A phenylalanine at the very end of the target chain marked one edge of this binding site, a stretch of strands mixing greasy and charged side chains. The target was a hemolysin-type calcium-binding repeat-containing protein from Streptomyces, possibly a single domain of it, and the binder was a two-helix, 64-residue minibinder. Every structure and binding effect here was a model's best guess, and none was measured.

Target sequence: MKIVSTLLKRAAGPVLVAGLVVTSSATPAAAAQPPGSTAFRIFGGLVGLQARTGVNNVVTASTSTGRLILTDTTGIAIGPGCTRVDANTADCGSAATVTRLAVQLGDGNDSFDGSTANVSTTADAGTGTDSVKTNGRSDTVGVEDNTGGDTVDCGGGTDTVFADSGDTITNCERRF

Starting binder: SSSSEDEELDAEALAKAFEKMVDDFEKALDNADNEEDKKKIAKAFMKDFKKFFKKMLAFIESSS

A model of the two together, with the target as the first chain:
Amino acid sequence: MKIVSTLLKRAAGPVLVAGLVVTSSATPAAAAQPPGSTAFRIFGGLVGLQARTGVNNVVTASTSTGRLILTDTTGIAIGPGCTRVDANTADCGSAATVTRLAVQLGDGNDSFDGSTANVSTTADAGTGTDSVKTNGRSDTVGVEDNTGGDTVDCGGGTDTVFADSGDTITNCERRF
Amino acid sequence: SSSSEDEELDAEALAKAFEKMVDDFEKALDNADNEEDKKKIAKAFMKDFKKFFKKMLAFIESSS
């Protein structure tokens, strides 16, 4: 029994690794539900986040220890150019080389807080009742939908917001 | 020139195209004479951004 178990661990190591790889690849976050968004970075400095349809995303973007960090409490899938920190956190590389952050929140009632990202951001909040905060750079935010109720705080810098009449807009220099 | 190192140039070309799109938008806003024209410019930019973002996603999917 003991010797057979030991041999199975070694001889079945590749099989257990293959089985563990399947179950490890489906670690609790992947097994529980699909990620709410996908993070990626393409060559150069363009970092992007795409929200999944039908999700109320809660997204942050920040510069932490020289890295651009994206979070989504609904889960975040890791695309090219980013690496996984945990089920809700992506490390999208050196912040010093990021030139633009591009965000698509899609439908749902989303929130995005990019106030600490230190990168020029273009965010499309899409439809639904959304809350968006940007940073001290020149940012562009689209919250226009057929219904109002969105909230945007552009922070500092020279920012542009495209919004409906029922939206609450603060600290945005150019609003349409 | 996009045909030689296509995958690497394609990613760099996409990033440069986005920078140009943002730069052109900012210049157009600065040159606009009234709020109605600025609204048209901002709306057009958001439409172009949505198209560009779809192009980024398609590139990433085809490269992986």

The binder's first helix ran from target Phe43 past Leu46 and Arg100 to that terminal Phe176. Its second returned across Phe162, Asp124 and Phe40. Each design mutated the best binder so far, the incumbent, and was compared with it.

## Design 1

The p.Glu12Asp, p.Phe45Ala and p.Ile60Trp variant was predicted to reduce affinity. The original residues had touched target Phe43, Thr122/Thr140 and Phe40/Ile42/Pro80, respectively. The new complex could not be modelled reliably, so its contacts offered no explanation.

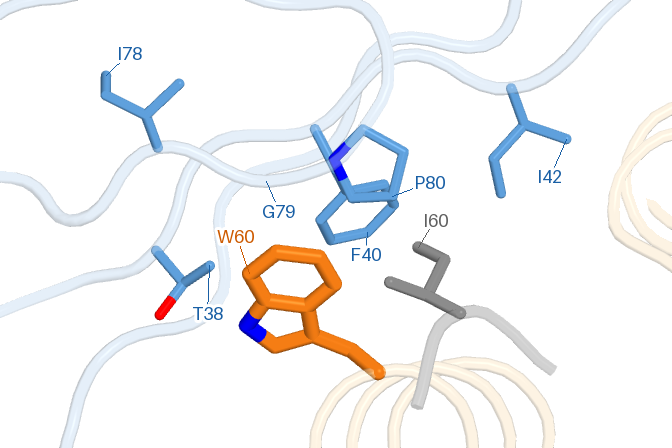
The p.Ile60Trp mutation near target Phe40, Ile42 and Pro80, with the old side chain gray, the new one orange and target residues blue. Throughout, dashed lines are the polar contacts of just the one model drawn; the text goes by what most predictions agree on, which may be fewer bonds.

## Design 2

Swapped into the incumbent, p.Glu12Asp, p.Glu35Lys, p.Lys43Leu and p.Phe49Ile impaired predicted binding. On the second helix, Phe49 had covered target Ala102, Gln104, Thr122 and Asp124, whereas isoleucine only grazed Gln104. Losing that broad ring plausibly mattered more than the other, smaller contact changes.

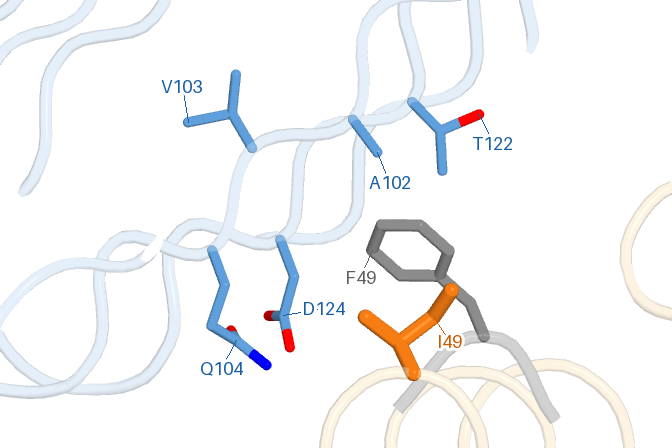
The p.Phe49Ile mutation beside target Ala102, Gln104, Thr122 and Asp124.

## Design 3

Once p.Glu12Lys, p.Glu19Phe, p.Met46Phe and p.Lys50Arg were introduced, the binder was predicted to hold tighter. Binder Phe19 settled against target Gly44, Leu46 and Thr99, where glutamate had made little contact. Binder Phe46 kept methionine's partners, Asp124 and Gly142, and added Thr140, Val141 and Phe162. Arg50 formed a salt bridge to target Asp124, while Lys12 stayed against target Phe43. Extra buried surface and charge pairing probably helped, and all four mutations were carried forward.

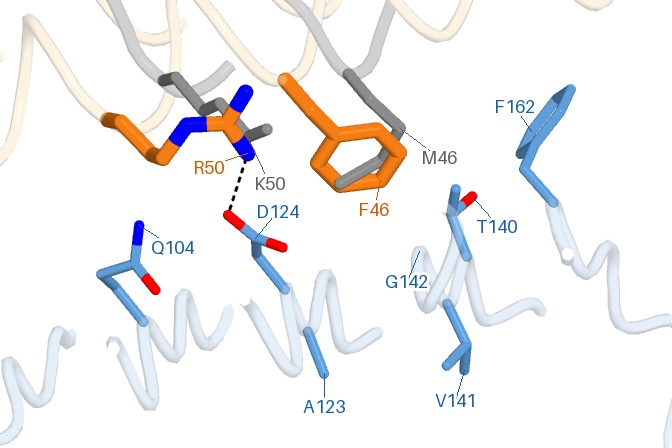
The p.Met46Phe and p.Lys50Arg mutations near target Asp124, Thr140, Gly142 and Phe162.

## Design 4

In the model, p.Lys43Tyr, p.Arg50Lys and p.Phe52Trp left the binder about as sticky as before. Lysine preserved the bridge to target Asp124, suggesting that either positive side chain served. Tryptophan added target Ile42 to Phe40 and Leu46, and tyrosine found no lasting partner. The incumbent stayed.

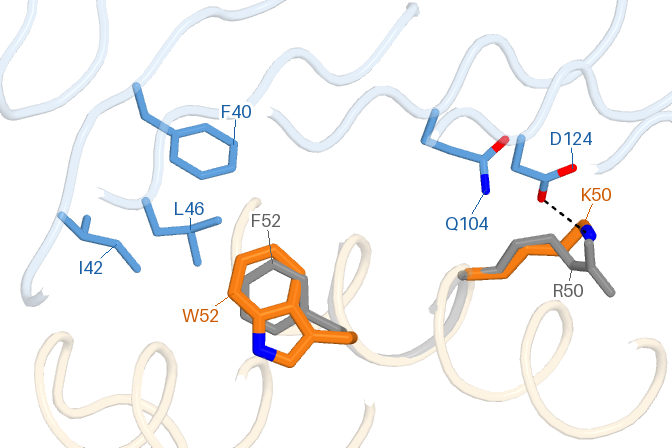
The p.Phe52Trp and p.Arg50Lys mutations with target Phe40, Ile42, Leu46 and Asp124.

## Design 5

The p.Lys12Ile, p.Ala15Ile, p.Phe18Leu and p.Lys39Arg variant sharply reduced predicted affinity. Binder Leu18 kept target Leu46 but lost Arg100 and Ala102, and both isoleucines largely let go of target Phe43. Arg39 gained a salt bridge to target Glu144 and backbone hydrogen bonds, but the first-helix losses apparently outweighed them.

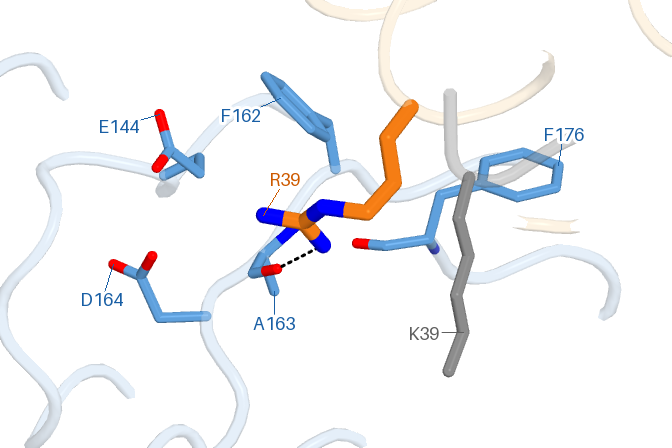
The p.Lys39Arg mutation among target Glu144, Phe162, Ala163 and Phe176.

## Design 6

Together, p.Lys39Arg, p.Ala42Val, p.Phe53Met and p.Leu57Met boosted predicted binding. Lys39 had touched only target Phe176, but arginine also reached Phe162 and paired with Glu144. Binder Val42 added target Phe176 to Phe162, and Met57 firmed up contact with target Thr38 and Gln50. Met53 touched less than phenylalanine had, retaining target Phe40, Gln50 and Gln104. No single mutation could claim the gain, and this design became the incumbent.

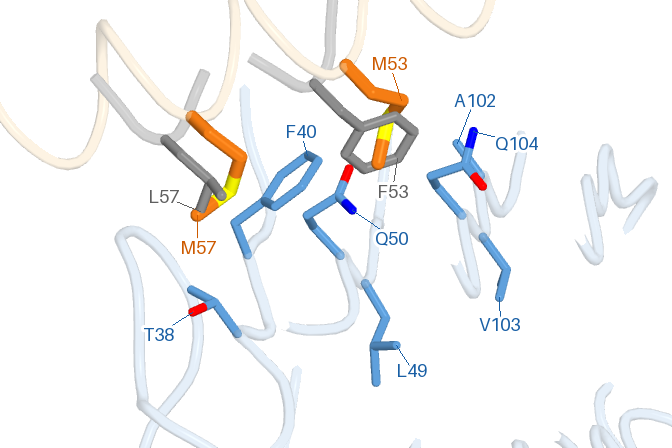
The p.Phe53Met and p.Leu57Met mutations near target Thr38, Phe40, Gln50 and Gln104.

## Design 7

With p.Phe18Lys, p.Phe19Trp and p.Phe25Val, the binder was predicted to be much weaker. Lys18 abandoned target Leu46, Arg100 and Ala102, perhaps because a positive charge suited neither leucine nor arginine. The short Val25 lost target Thr140, while Trp19 traded target Gly44 for Phe43.

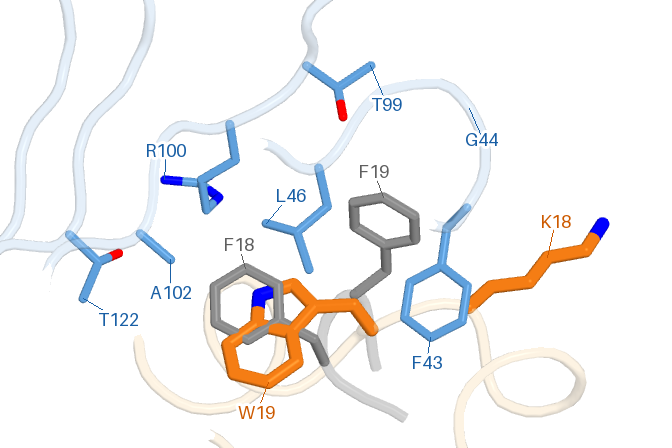
The p.Phe19Trp and p.Phe18Lys mutations around target Phe43, Leu46, Arg100 and Ala102.

## Design 8

The mutations p.Glu7Ala, p.Ala11Leu, p.Phe18Leu and p.Ile60Val rendered the modelled binder less sticky. Binder position 7 remained off the interface, and positions 11 and 60 kept their partners. Suspicion therefore fell on Leu18, which again missed target Arg100 and Ala102.

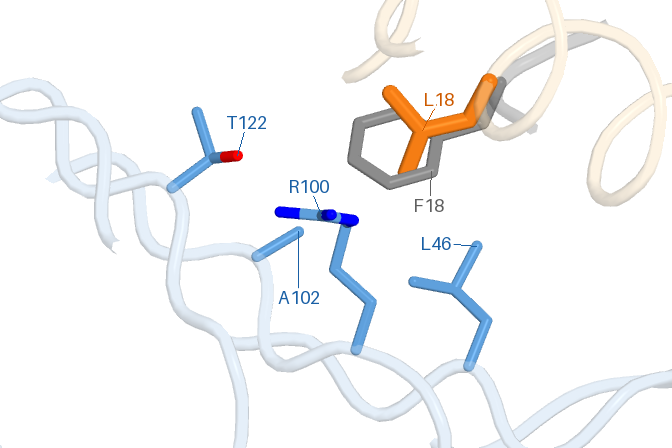
The p.Phe18Leu mutation facing target Leu46, Arg100 and Ala102.

## Design 9

The p.Leu14Tyr, p.Phe18Leu and p.Phe52Tyr variant lowered expected affinity. This time Leu18 reached target Arg100, though still not Ala102, and neighbouring Phe19 lost Arg100. Tyr52 loosened contact with target Leu46, and Tyr14, like leucine, only brushed target Ile42.

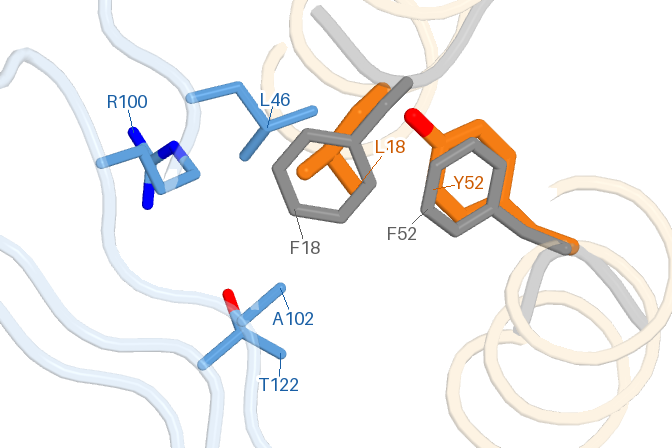
The p.Phe18Leu and p.Phe52Tyr mutations near target Leu46, Arg100 and Ala102.

## Design 10

Placed in the incumbent, p.Phe18Ile, p.Arg39Val and p.Phe45Thr impaired computed binding. All three smaller side chains shed contacts. Ile18 retained only target Leu46, and Thr45 left target Thr122 and Thr140. Val39 still met target Phe176 but could form neither arginine's salt bridge nor its hydrogen bond.

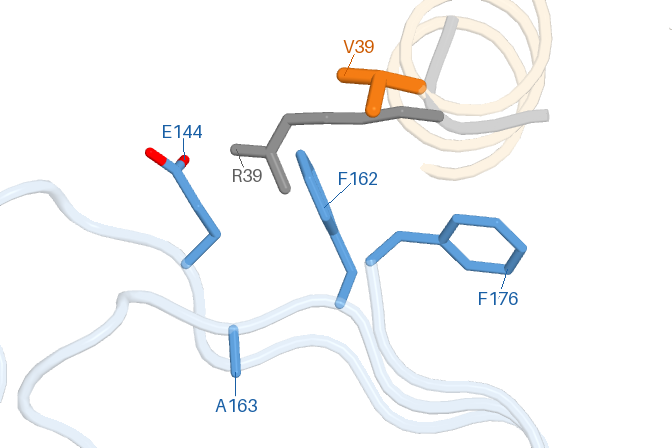
The p.Arg39Val mutation beside target Glu144, Phe162 and Phe176.

## Design 11

Once p.Lys12Arg, p.Phe19Leu, p.Phe25Trp and p.Phe49Ile were in place, predicted binding became far weaker. Arg12 and Trp25 kept their predecessors' contacts. Leu19, however, lost target Leu46 and Arg100, and binder Ile49 gave up target Ala102, Val103, Thr122 and Asp124. Aliphatic side chains seemed poor substitutes for these flat rings.

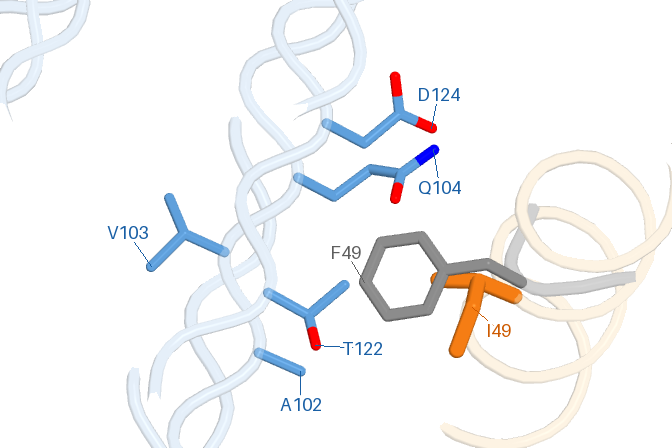
The p.Phe49Ile mutation over target Ala102, Val103, Thr122 and Asp124.

## Design 12

The mutations p.Phe18Trp, p.Glu35Arg, p.Phe52Tyr and p.Met56Leu made the binder less sticky in the model. Trp18 missed target Ala102 despite its size, and Tyr52 slipped off target Leu46. Arg35 hydrogen-bonded to the backbone of target Arg175 and Leu56 added target Phe43, seemingly without compensating.

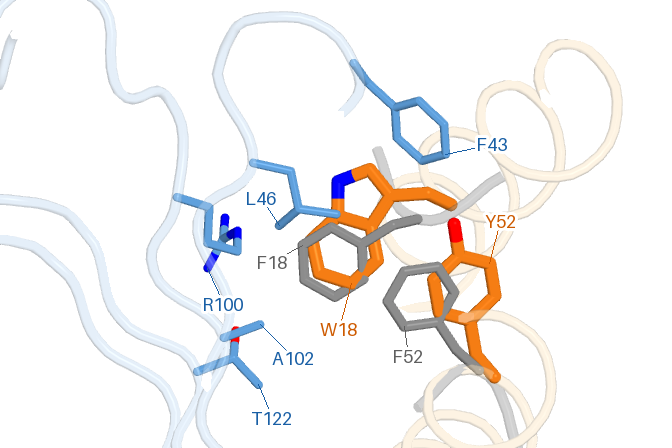
The p.Phe18Trp and p.Phe52Tyr mutations near target Phe43, Leu46, Arg100 and Ala102.

## Design 13

The p.Phe18Trp, p.Phe25His and p.Lys38Ile variant greatly reduced predicted affinity. Trp18 exchanged target Ala102 for Phe43, and the more polar His25 lost target Thr140. Binder Ile38 kept target Phe176. Binder residues 19, 22 and 29 also lost contacts, suggesting a poorly seated first helix.

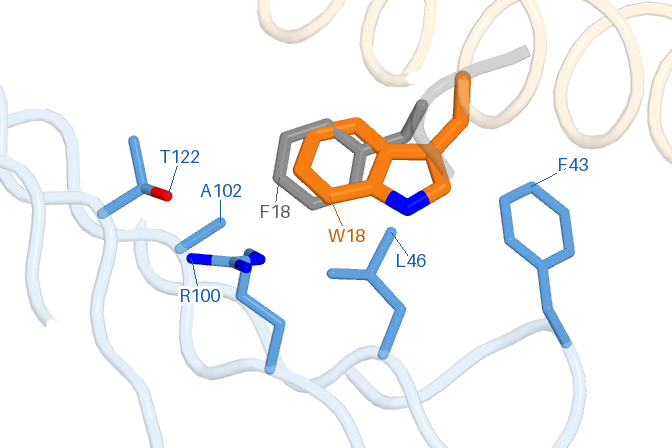
The p.Phe18Trp mutation among target Phe43, Leu46, Arg100 and Ala102.

## Design 14

Swapping in p.Ala11Leu, p.Phe18Met and p.Ile60Val impaired expected binding. Leu11 still touched target Ile42, but the flexible Met18 held only target Leu46. The shorter Val60 kept target Pro80 and lost Phe40, so either loss could have contributed.

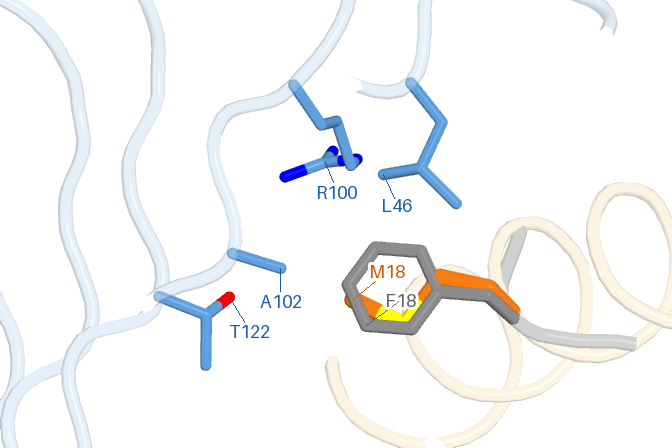
The p.Phe18Met mutation next to target Leu46, Arg100 and Ala102.

## Design 15

With p.Ser3Glu, p.Asp10Arg and p.Ser64Gln, the binder was predicted to hold tighter. These positions, two early in the first helix and one at the chain's end, had no lasting target contact before or after, so the interface did not explain the gain. All three were carried forward.

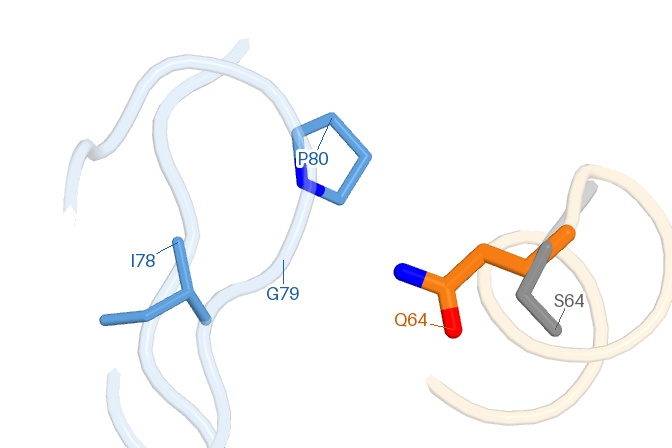
The p.Ser64Gln mutation with target Ile78, Gly79 and Pro80.

## Design 16

In the model, p.Leu14Tyr, p.Lys16Met, p.Glu26Asp and p.Arg39Lys rendered the binder neither clearly more nor less sticky. Lys39 lost target Glu144 and Phe162, and binder Phe18 lost Ala102. Met16 gained target Phe43, possibly offsetting this, while Tyr14 and Asp26 only skimmed the target. The incumbent stayed.

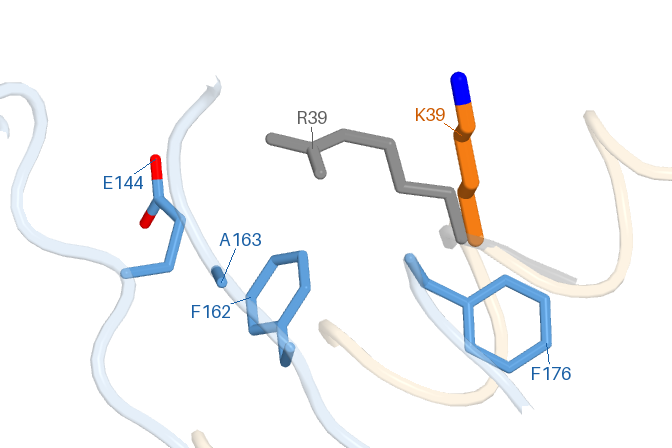
The p.Arg39Lys mutation near target Glu144, Phe162 and Phe176.

## Design 17

The p.Lys12Gln, p.Ala15Val, p.Leu29Glu and p.Phe49Trp variant cut predicted affinity steeply. Binder Trp49 kept target Ala102 and hydrogen-bonded to Gln104 but lost Val103, Thr122 and Asp124. Glu29 bridged to target Arg174 while leaving Phe176, Gln12 lost target Phe43, and Val15 retained alanine's partners. New polar bonds apparently could not repay the lost packing.

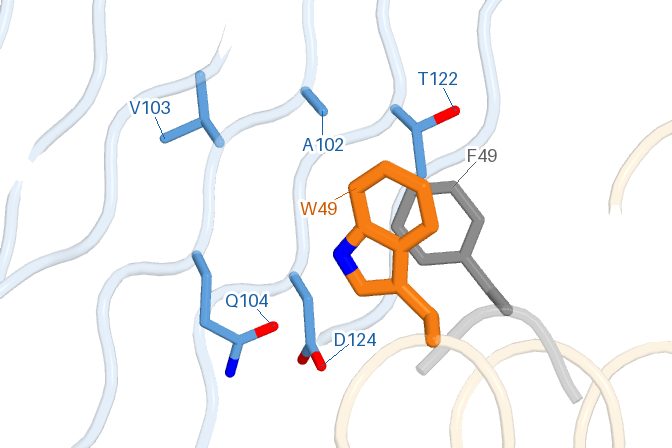
The p.Phe49Trp mutation beside target Ala102, Gln104, Thr122 and Asp124.

## What the predictions favored

Design 15, carrying the mutations of designs 3 and 6 as well, was the best overall. It was predicted to bind far better than the start, with a confidently modelled interface.

Final binder: SSESEDEELRAKALAKAFFKMVDDFEKALDNADNEEDKRKIVKAFFKDFRKFMKKMMAFIESSQ

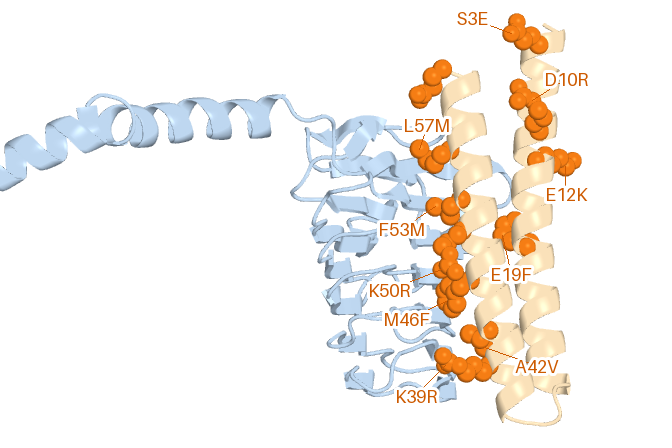
The final complex, with the target pale blue, the binder pale orange and side chains that differ from the start as orange spheres.

Because mutations always came in groups, each positional lesson was an inference. The predictions favored phenylalanine at binder position 18, over target Leu46, Arg100 and Ala102, and at 49, over target Ala102, Thr122 and Asp124. Every design replacing either fared worse, even with the larger tryptophan. Further phenylalanines at binder positions 19, 25, 45 and 46 extended this packing, with nonpolar residues at 29 and 42 against target Phe176 and at 53, 56 and 60 against target Phe40.

Charges completed the interface: arginine or lysine at binder position 50 for target Asp124, Asp30 for target Arg174, and Arg39 for target Glu144, although a design with Lys39 did about as well. Above all, the predictions argued against shrinking the central rings or trading their packing for polar contacts.